The surface this nanobody covers is formed mainly by two helical stretches of its target, a ketosteroid isomerase-like protein from Alphaproteobacteria, together with a nearby loop and the C-terminal tail. It mixes polar side chains with aromatic and aliphatic ones. All structures and binding effects described here were computed, and none was tested by experiment.

The target sequence: MSEESTVLAVAERFFAAVEAGDAATVRDSYAPDVVIWHGHTRQQQDRETNVDTLTQFIALTGDRRYTDRKLRFFPGGFVQQHLLIATSNGGAVLELPAALVCEVADGRITRLEEYFDNAAVIEWSQAPNFA

The starting nanobody, numbered sequentially rather than by an antibody scheme: DVQLVESGGGLVQPGGSLRLSCVASGFSLKKFGTGWVRQAPGKGLEWVSYIMVIGKTYYADSVEGRFAISRDNAKNTLYLQMNRLKPEDTAVYYCAKEYIAFGPHDVENMEIAGQGTQVTVSS

In silico complex, binder last:
Amino acid sequence: MSEESTVLAVAERFFAAVEAGDAATVRDSYAPDVVIWHGHTRQQQDRETNVDTLTQFIALTGDRRYTDRKLRFFPGGFVQQHLLIATSNGGAVLELPAALVCEVADGRITRLEEYFDNAAVIEWSQAPNFA
Amino acid sequence: DVQLVESGGGLVQPGGSLRLSCVASGFSLKKFGTGWVRQAPGKGLEWVSYIMVIGKTYYADSVEGRFAISRDNAKNTLYLQMNRLKPEDTAVYYCAKEYIAFGPHDVENMEIAGQGTQVTVSS
């Protein structure tokens, strides 16, 4: 397969796993030494910490969908922009525009940088019907 | 409204142990992550420990191996077992509720609502 086809297949598998709540596949999509970085914290997470965080997010939401996806290859990785639509278990809806810049090697994500407005997430988590 | 009532502090000698308690009301420990922060004399707030809704625990490097966070969901109560206490652990300890479930493990994501409990480690 071309590098582009391989990289885009990694991206499709990763995002589908998150929508499905499949934390094991998310974990397997990461290289063991992956670095995950978030713009709002400006801090790094390792693979296991990130998977723990996603597992908690999955447990707190009944539905997750990536909409308005714009997925673009570049040599060594991909960029995805999207609107994340997530519904809390109590029915509160998050609509979160986000961008990810990812590096891929050997069929796995080696670096993931994510950017979004954290104030929207805070507001959502504090909604009366969040839980 | 969110209420957090800390207790269990006191004066102990270096090497001693204390168990802090925090009774929460206005929210459920089953639905929000919670943790402990502390403020040493003349210092800012320092994150100490956190427990996710799913039960995974995290600790600041300075306390890992000595402190253990736990909870009793039936009593809506959070605990911090503190062992091998050092003079550096002297502080007011506050329990806190997270603002967001996947936010950072730091004081900015932690809501304090109680008076705290004083821990003093001195010979």

At the start, the binder's first loop, CDR1, rested against the target's tail. Its CDR2 region lay along the helix bearing target D52, T53 and Q56, while CDR3 reached between that helix and the one bearing target V121 and S125. Each variant was compared with the parent sequence, meaning the best design up to that point.

The first substitution, K31N, gave a better predicted binder and was carried forward. At this CDR1 position, lysine and asparagine both lay against target A131. The side chain became shorter and lost its charge, but the unchanged contact did not explain the gain.

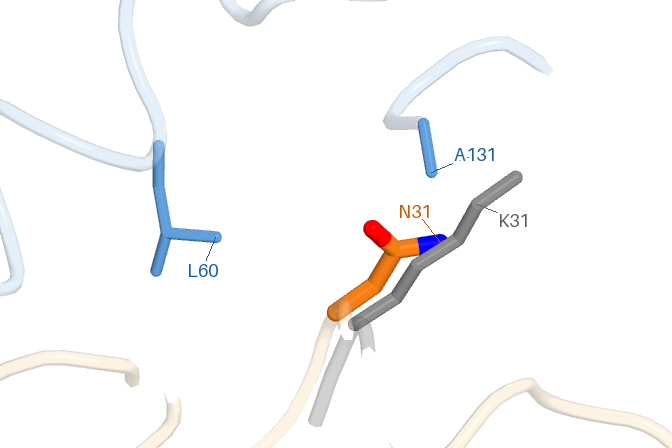
K31N near target L60 and A131, with the old side chain gray, the new one orange and target residues blue. Throughout, dashed lines are the polar contacts of just the one model drawn; some don't hold up in repeat predictions, and the text doesn't count them.

With I100G and F102W together in CDR3, the modelled interaction got stronger, and both entered the parent sequence. Isoleucine had leaned on target V121, whereas glycine only grazed V121 and S125. Phenylalanine had met target T53, F57 and F116; tryptophan met H40, F116 and V121. Removing one side chain may have helped the loop accommodate the larger ring, though neither substitution could be credited alone.

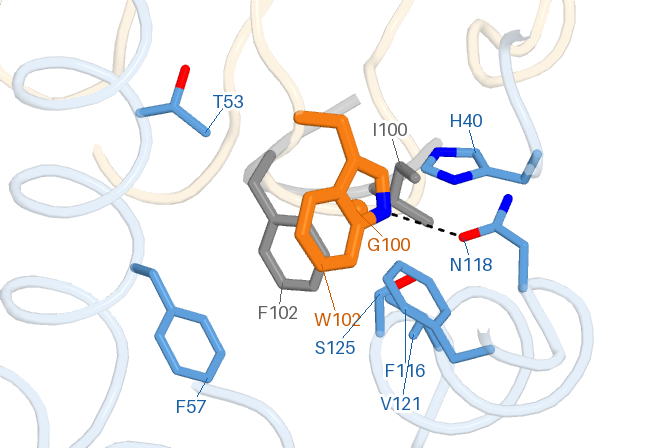
I100G and F102W among target H40, F57, F116, V121 and S125.

The combination of W102F and H105P scored below the parent sequence. The smaller ring touched target F57 and V121 but left H40 and F116. Proline, which has no backbone NH to donate, lacked the histidine's backbone hydrogen bond to target Q43, and binder Y50 lost its bond to target Q56. Either substitution could have been responsible.

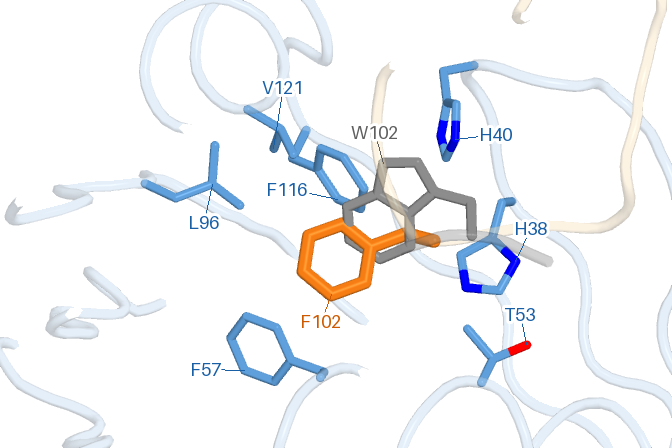
W102F with target H40, F57, F116 and V121.

N31Y was predicted to bind far more weakly. Tyrosine sat against target A131 just as asparagine had, so the bulky ring found no new partner, and the contacts left the size of the drop unexplained.

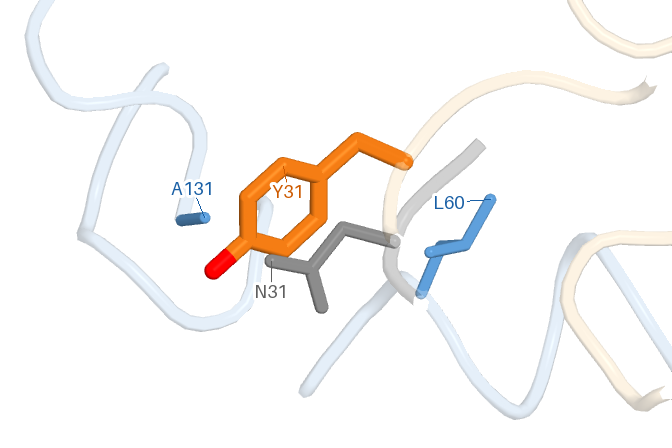
N31Y beside target L60 and A131.

For F32H, predicted affinity was higher, and this variant became the parent sequence. Phenylalanine had only brushed target S125 and F130, while histidine settled against F130. Binder K56 also regained a close contact with target D52. The smaller, more polar ring may have fitted better beside the target's tail.

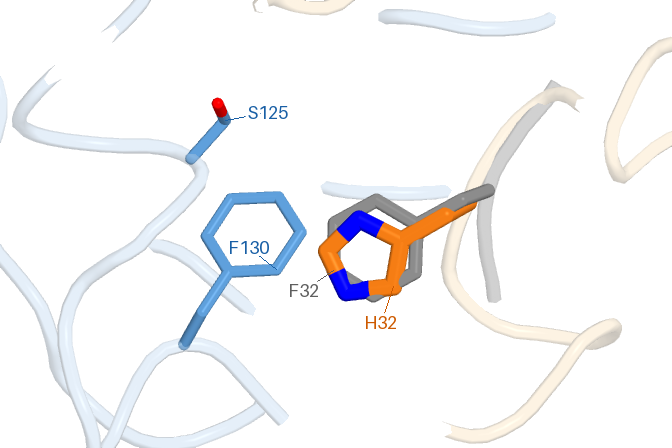
F32H beside target S125 and F130.

G100N made a poorer predicted binder. Glycine's backbone hydrogen bond to target S125 gave way to an asparagine bond to target N118 and contact with V121. Its neighbours rearranged too: binder A101 lost its bond to target Q56, and binder W102 its bond to target N118, although other backbone bonds formed. Asparagine may have competed with the tryptophan for the same partner.

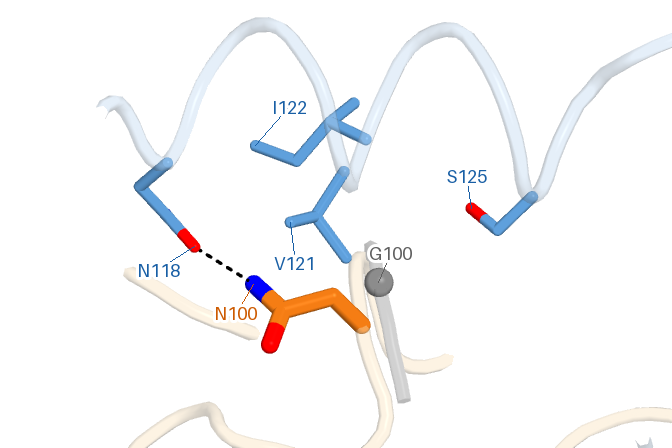
G100N with target N118, V121, I122 and S125.

After M52D, in CDR2, the modelled interaction got much weaker. Methionine had stretched across target D52, T53 and Q56, but the variant could not be placed reliably on the target. Plausibly, a short acidic side chain gave up that nonpolar contact while bringing negative charge near the target's own aspartate.

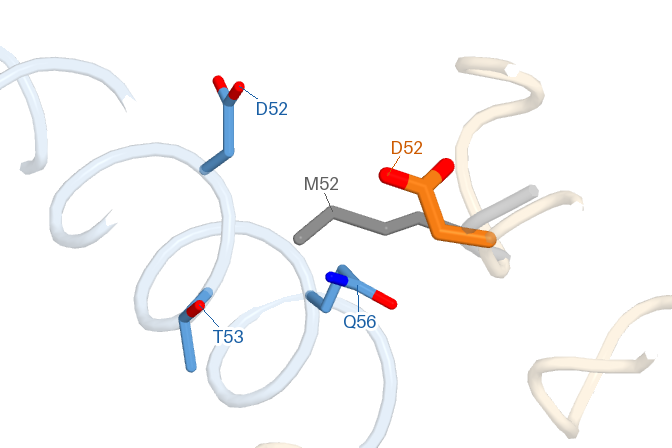
Binder M52D with target D52, T53 and Q56.

Y58T and N109Q, made together, scored far below the parent sequence. Tyrosine had touched target T49 and hydrogen-bonded to target D52, whereas asparagine, in CDR3, had only skimmed target T41 and N118. The variant had no trustworthy binding arrangement. Threonine's shorter reach was a reasonable suspect, but the two substitutions were not separated.

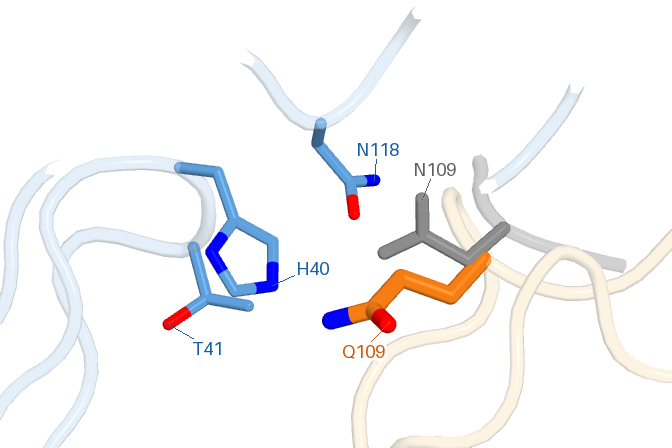
N109Q near target H40, T41 and N118.

H105P on its own lowered predicted affinity. In this parent sequence, histidine made only glancing contact with target Q43 and Q45, and proline pressed more closely on Q43. Closer contact therefore did not ensure a gain, perhaps because proline constrained this part of CDR3 unfavorably.

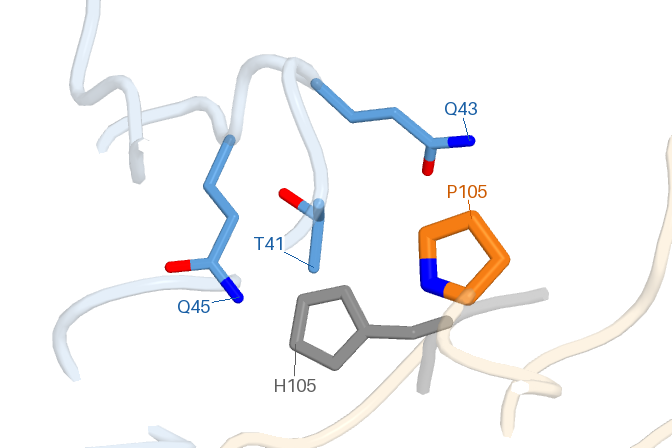
H105P beside target T41, Q43 and Q45.

The variant carrying A101G and N109D was predicted to bind more weakly. Glycine preserved the backbone hydrogen bond to target Q56, and aspartate stayed at the fringe of target T41 and N118, also brushing H40. With contacts so similar, either added flexibility or the new charge might have been the cost.

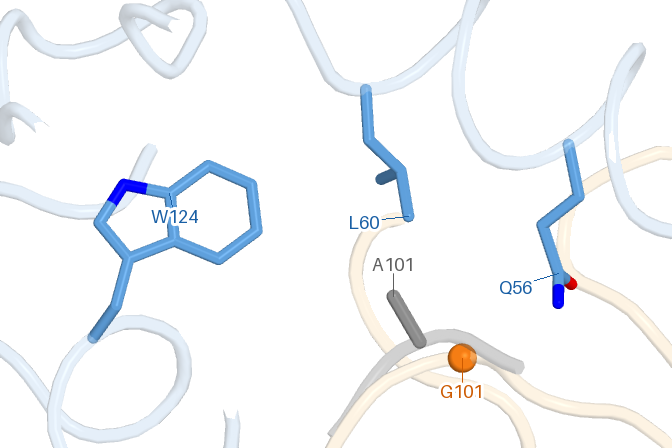
A101G with target Q56, L60 and W124.

W102M left predicted affinity about the same, and the parent sequence stayed. Tryptophan had contacted target H40, F57, F116 and V121 and hydrogen-bonded to N118. Methionine kept only F116, and binder A101 lost its bond to target Q56. A flexible nonpolar side chain may suit this largely hydrophobic patch, but the contacts did not explain why those losses mattered so little.

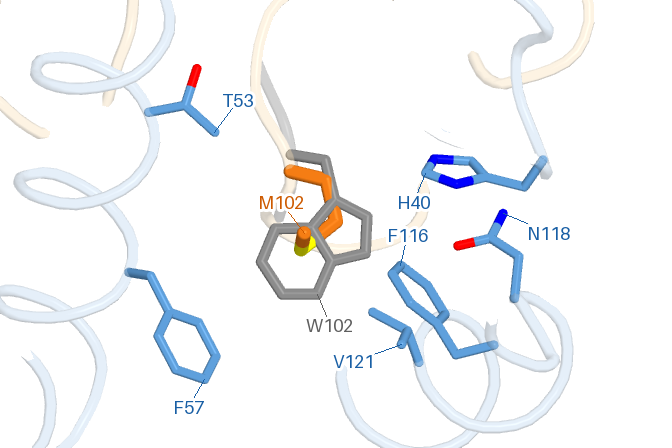
W102M among target H40, F57, F116, N118 and V121.

N31F was a poorer predicted binder than the parent sequence. Phenylalanine, like asparagine, rested on target A131. Exchanging a polar amide for a nonpolar ring added no partner, and the contacts offered no clear cause for the decline.

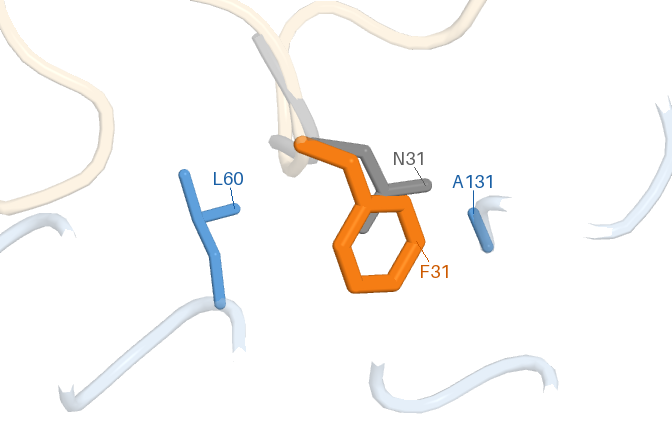
N31F beside target L60 and A131.

With M52T, predicted affinity was far lower. Where methionine had covered target D52, T53 and Q56, the threonine variant yielded no dependable model of the complex. Threonine is uncharged, so repulsion could not account for both results at this position. The shared problem was more likely the loss of methionine's long, flexible, nonpolar side chain.

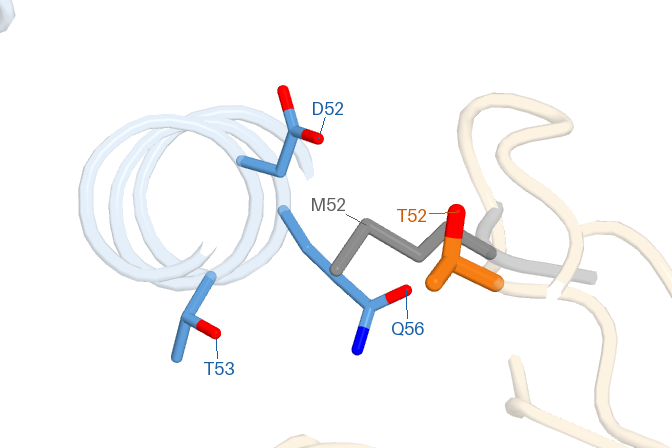
Binder M52T with target D52, T53 and Q56.

A101P was predicted to bind more tightly and joined the parent sequence. Proline retained alanine's backbone hydrogen bond to target Q56 and added contacts with target F57 and V121, although binder Y58 lost touch with target T49. The ring brought nonpolar surface to both helices and may also have steadied CDR3.

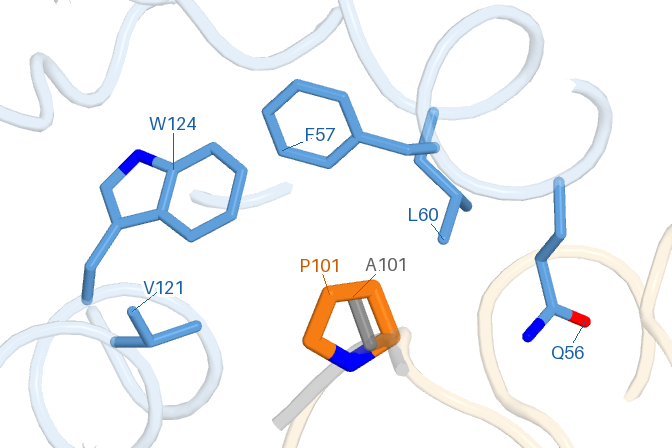
A101P among target Q56, F57, L60, V121 and W124.

When G33S was paired with P101G, the modelled interaction got far weaker. In CDR1, serine turned a faint contact with target Q56 into a hydrogen bond. Glycine at 101 kept its backbone bond to that residue but gave up target F57 and V121. Losing the proline was a likely contributor, though serine may have carried its own cost.

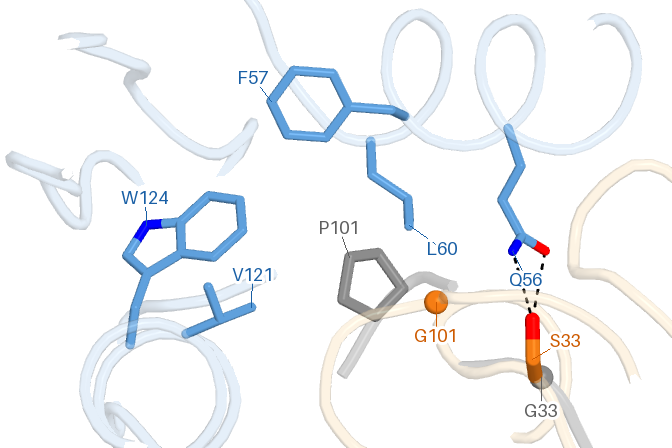
G33S and P101G with target Q56, F57 and V121.

Y58H scored below the parent sequence. Histidine kept tyrosine's hydrogen bond to target D52 and also nestled against it. Elsewhere, however, binder H32 lost contact with target F130, binder Y99 with target I122, and binder G100 its backbone bond to target S125. The shorter side chain may have held its partner at the price of shifting the nanobody.

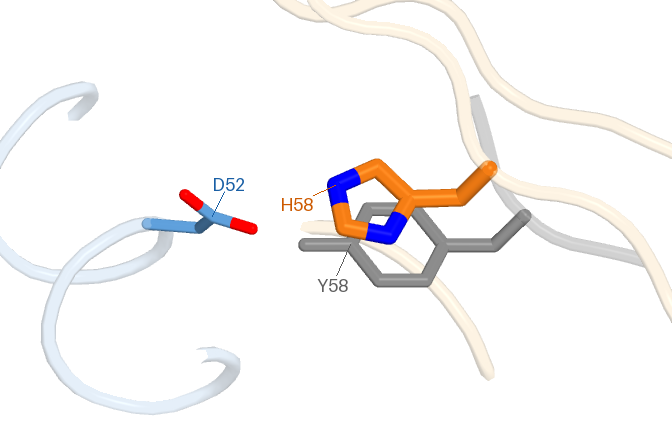
Y58H beside target D52.

N31W scored about level with the parent sequence, so asparagine stayed. Tryptophan kept the contact with target A131 and also reached target L60 and N89. That extra reach may have offset whatever penalized tyrosine and phenylalanine here, since bulk alone could not explain all three results.

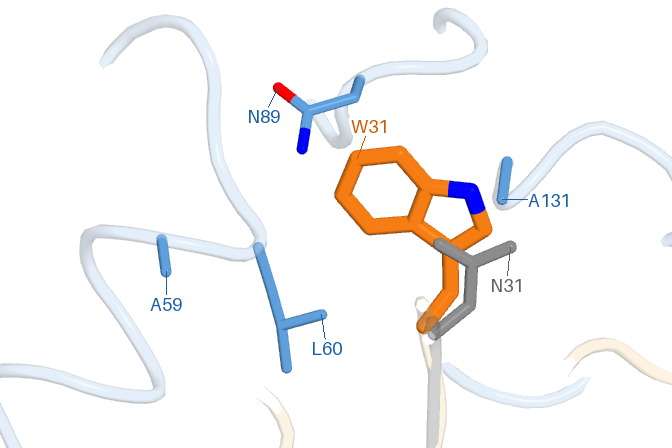
N31W with target A59, L60, N89 and A131.

The best design overall combined K31N, F32H, I100G, A101P and F102W. It was a far better predicted binder than the start, and its interface was modelled with confidence.

Its sequence: DVQLVESGGGLVQPGGSLRLSCVASGFSLKNHGTGWVRQAPGKGLEWVSYIMVIGKTYYADSVEGRFAISRDNAKNTLYLQMNRLKPEDTAVYYCAKEYGPWGPHDVENMEIAGQGTQVTVSS

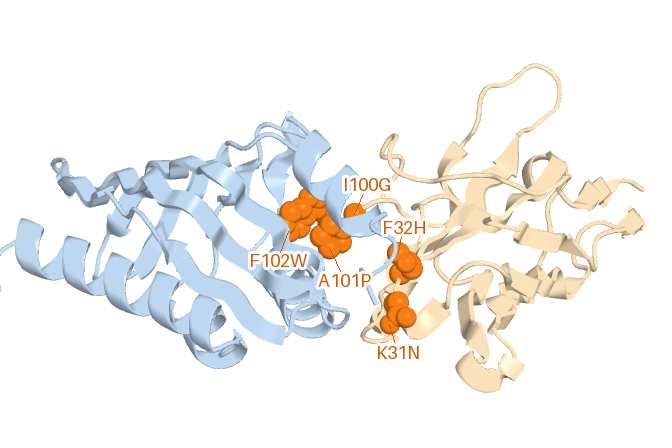
The final complex, with the target pale blue, the binder pale orange and side chains that differ from the start as orange spheres.

So what did this target want from a binder? Along the helix bearing target D52 and Q56, the predictions favored a long nonpolar methionine at binder position 52 and tyrosine at 58. Around them, binder Y50 and the V53 backbone hydrogen-bonded to target Q56, and binder K56 formed a salt bridge with target D52. Against target F57, F116 and V121, they favored proline at binder 101 and a sizeable hydrophobic residue at 102, where tryptophan and methionine fared alike, with glycine preferred to asparagine at 100. By the target's tail, they favored histidine at binder 32 and asparagine at 31, where tryptophan was also tolerated.

The predictions argued against short polar side chains at binder 52, histidine at 58, tyrosine or phenylalanine at 31, and proline at 105. Glycine at 101 also looked risky, although it appeared only alongside other substitutions.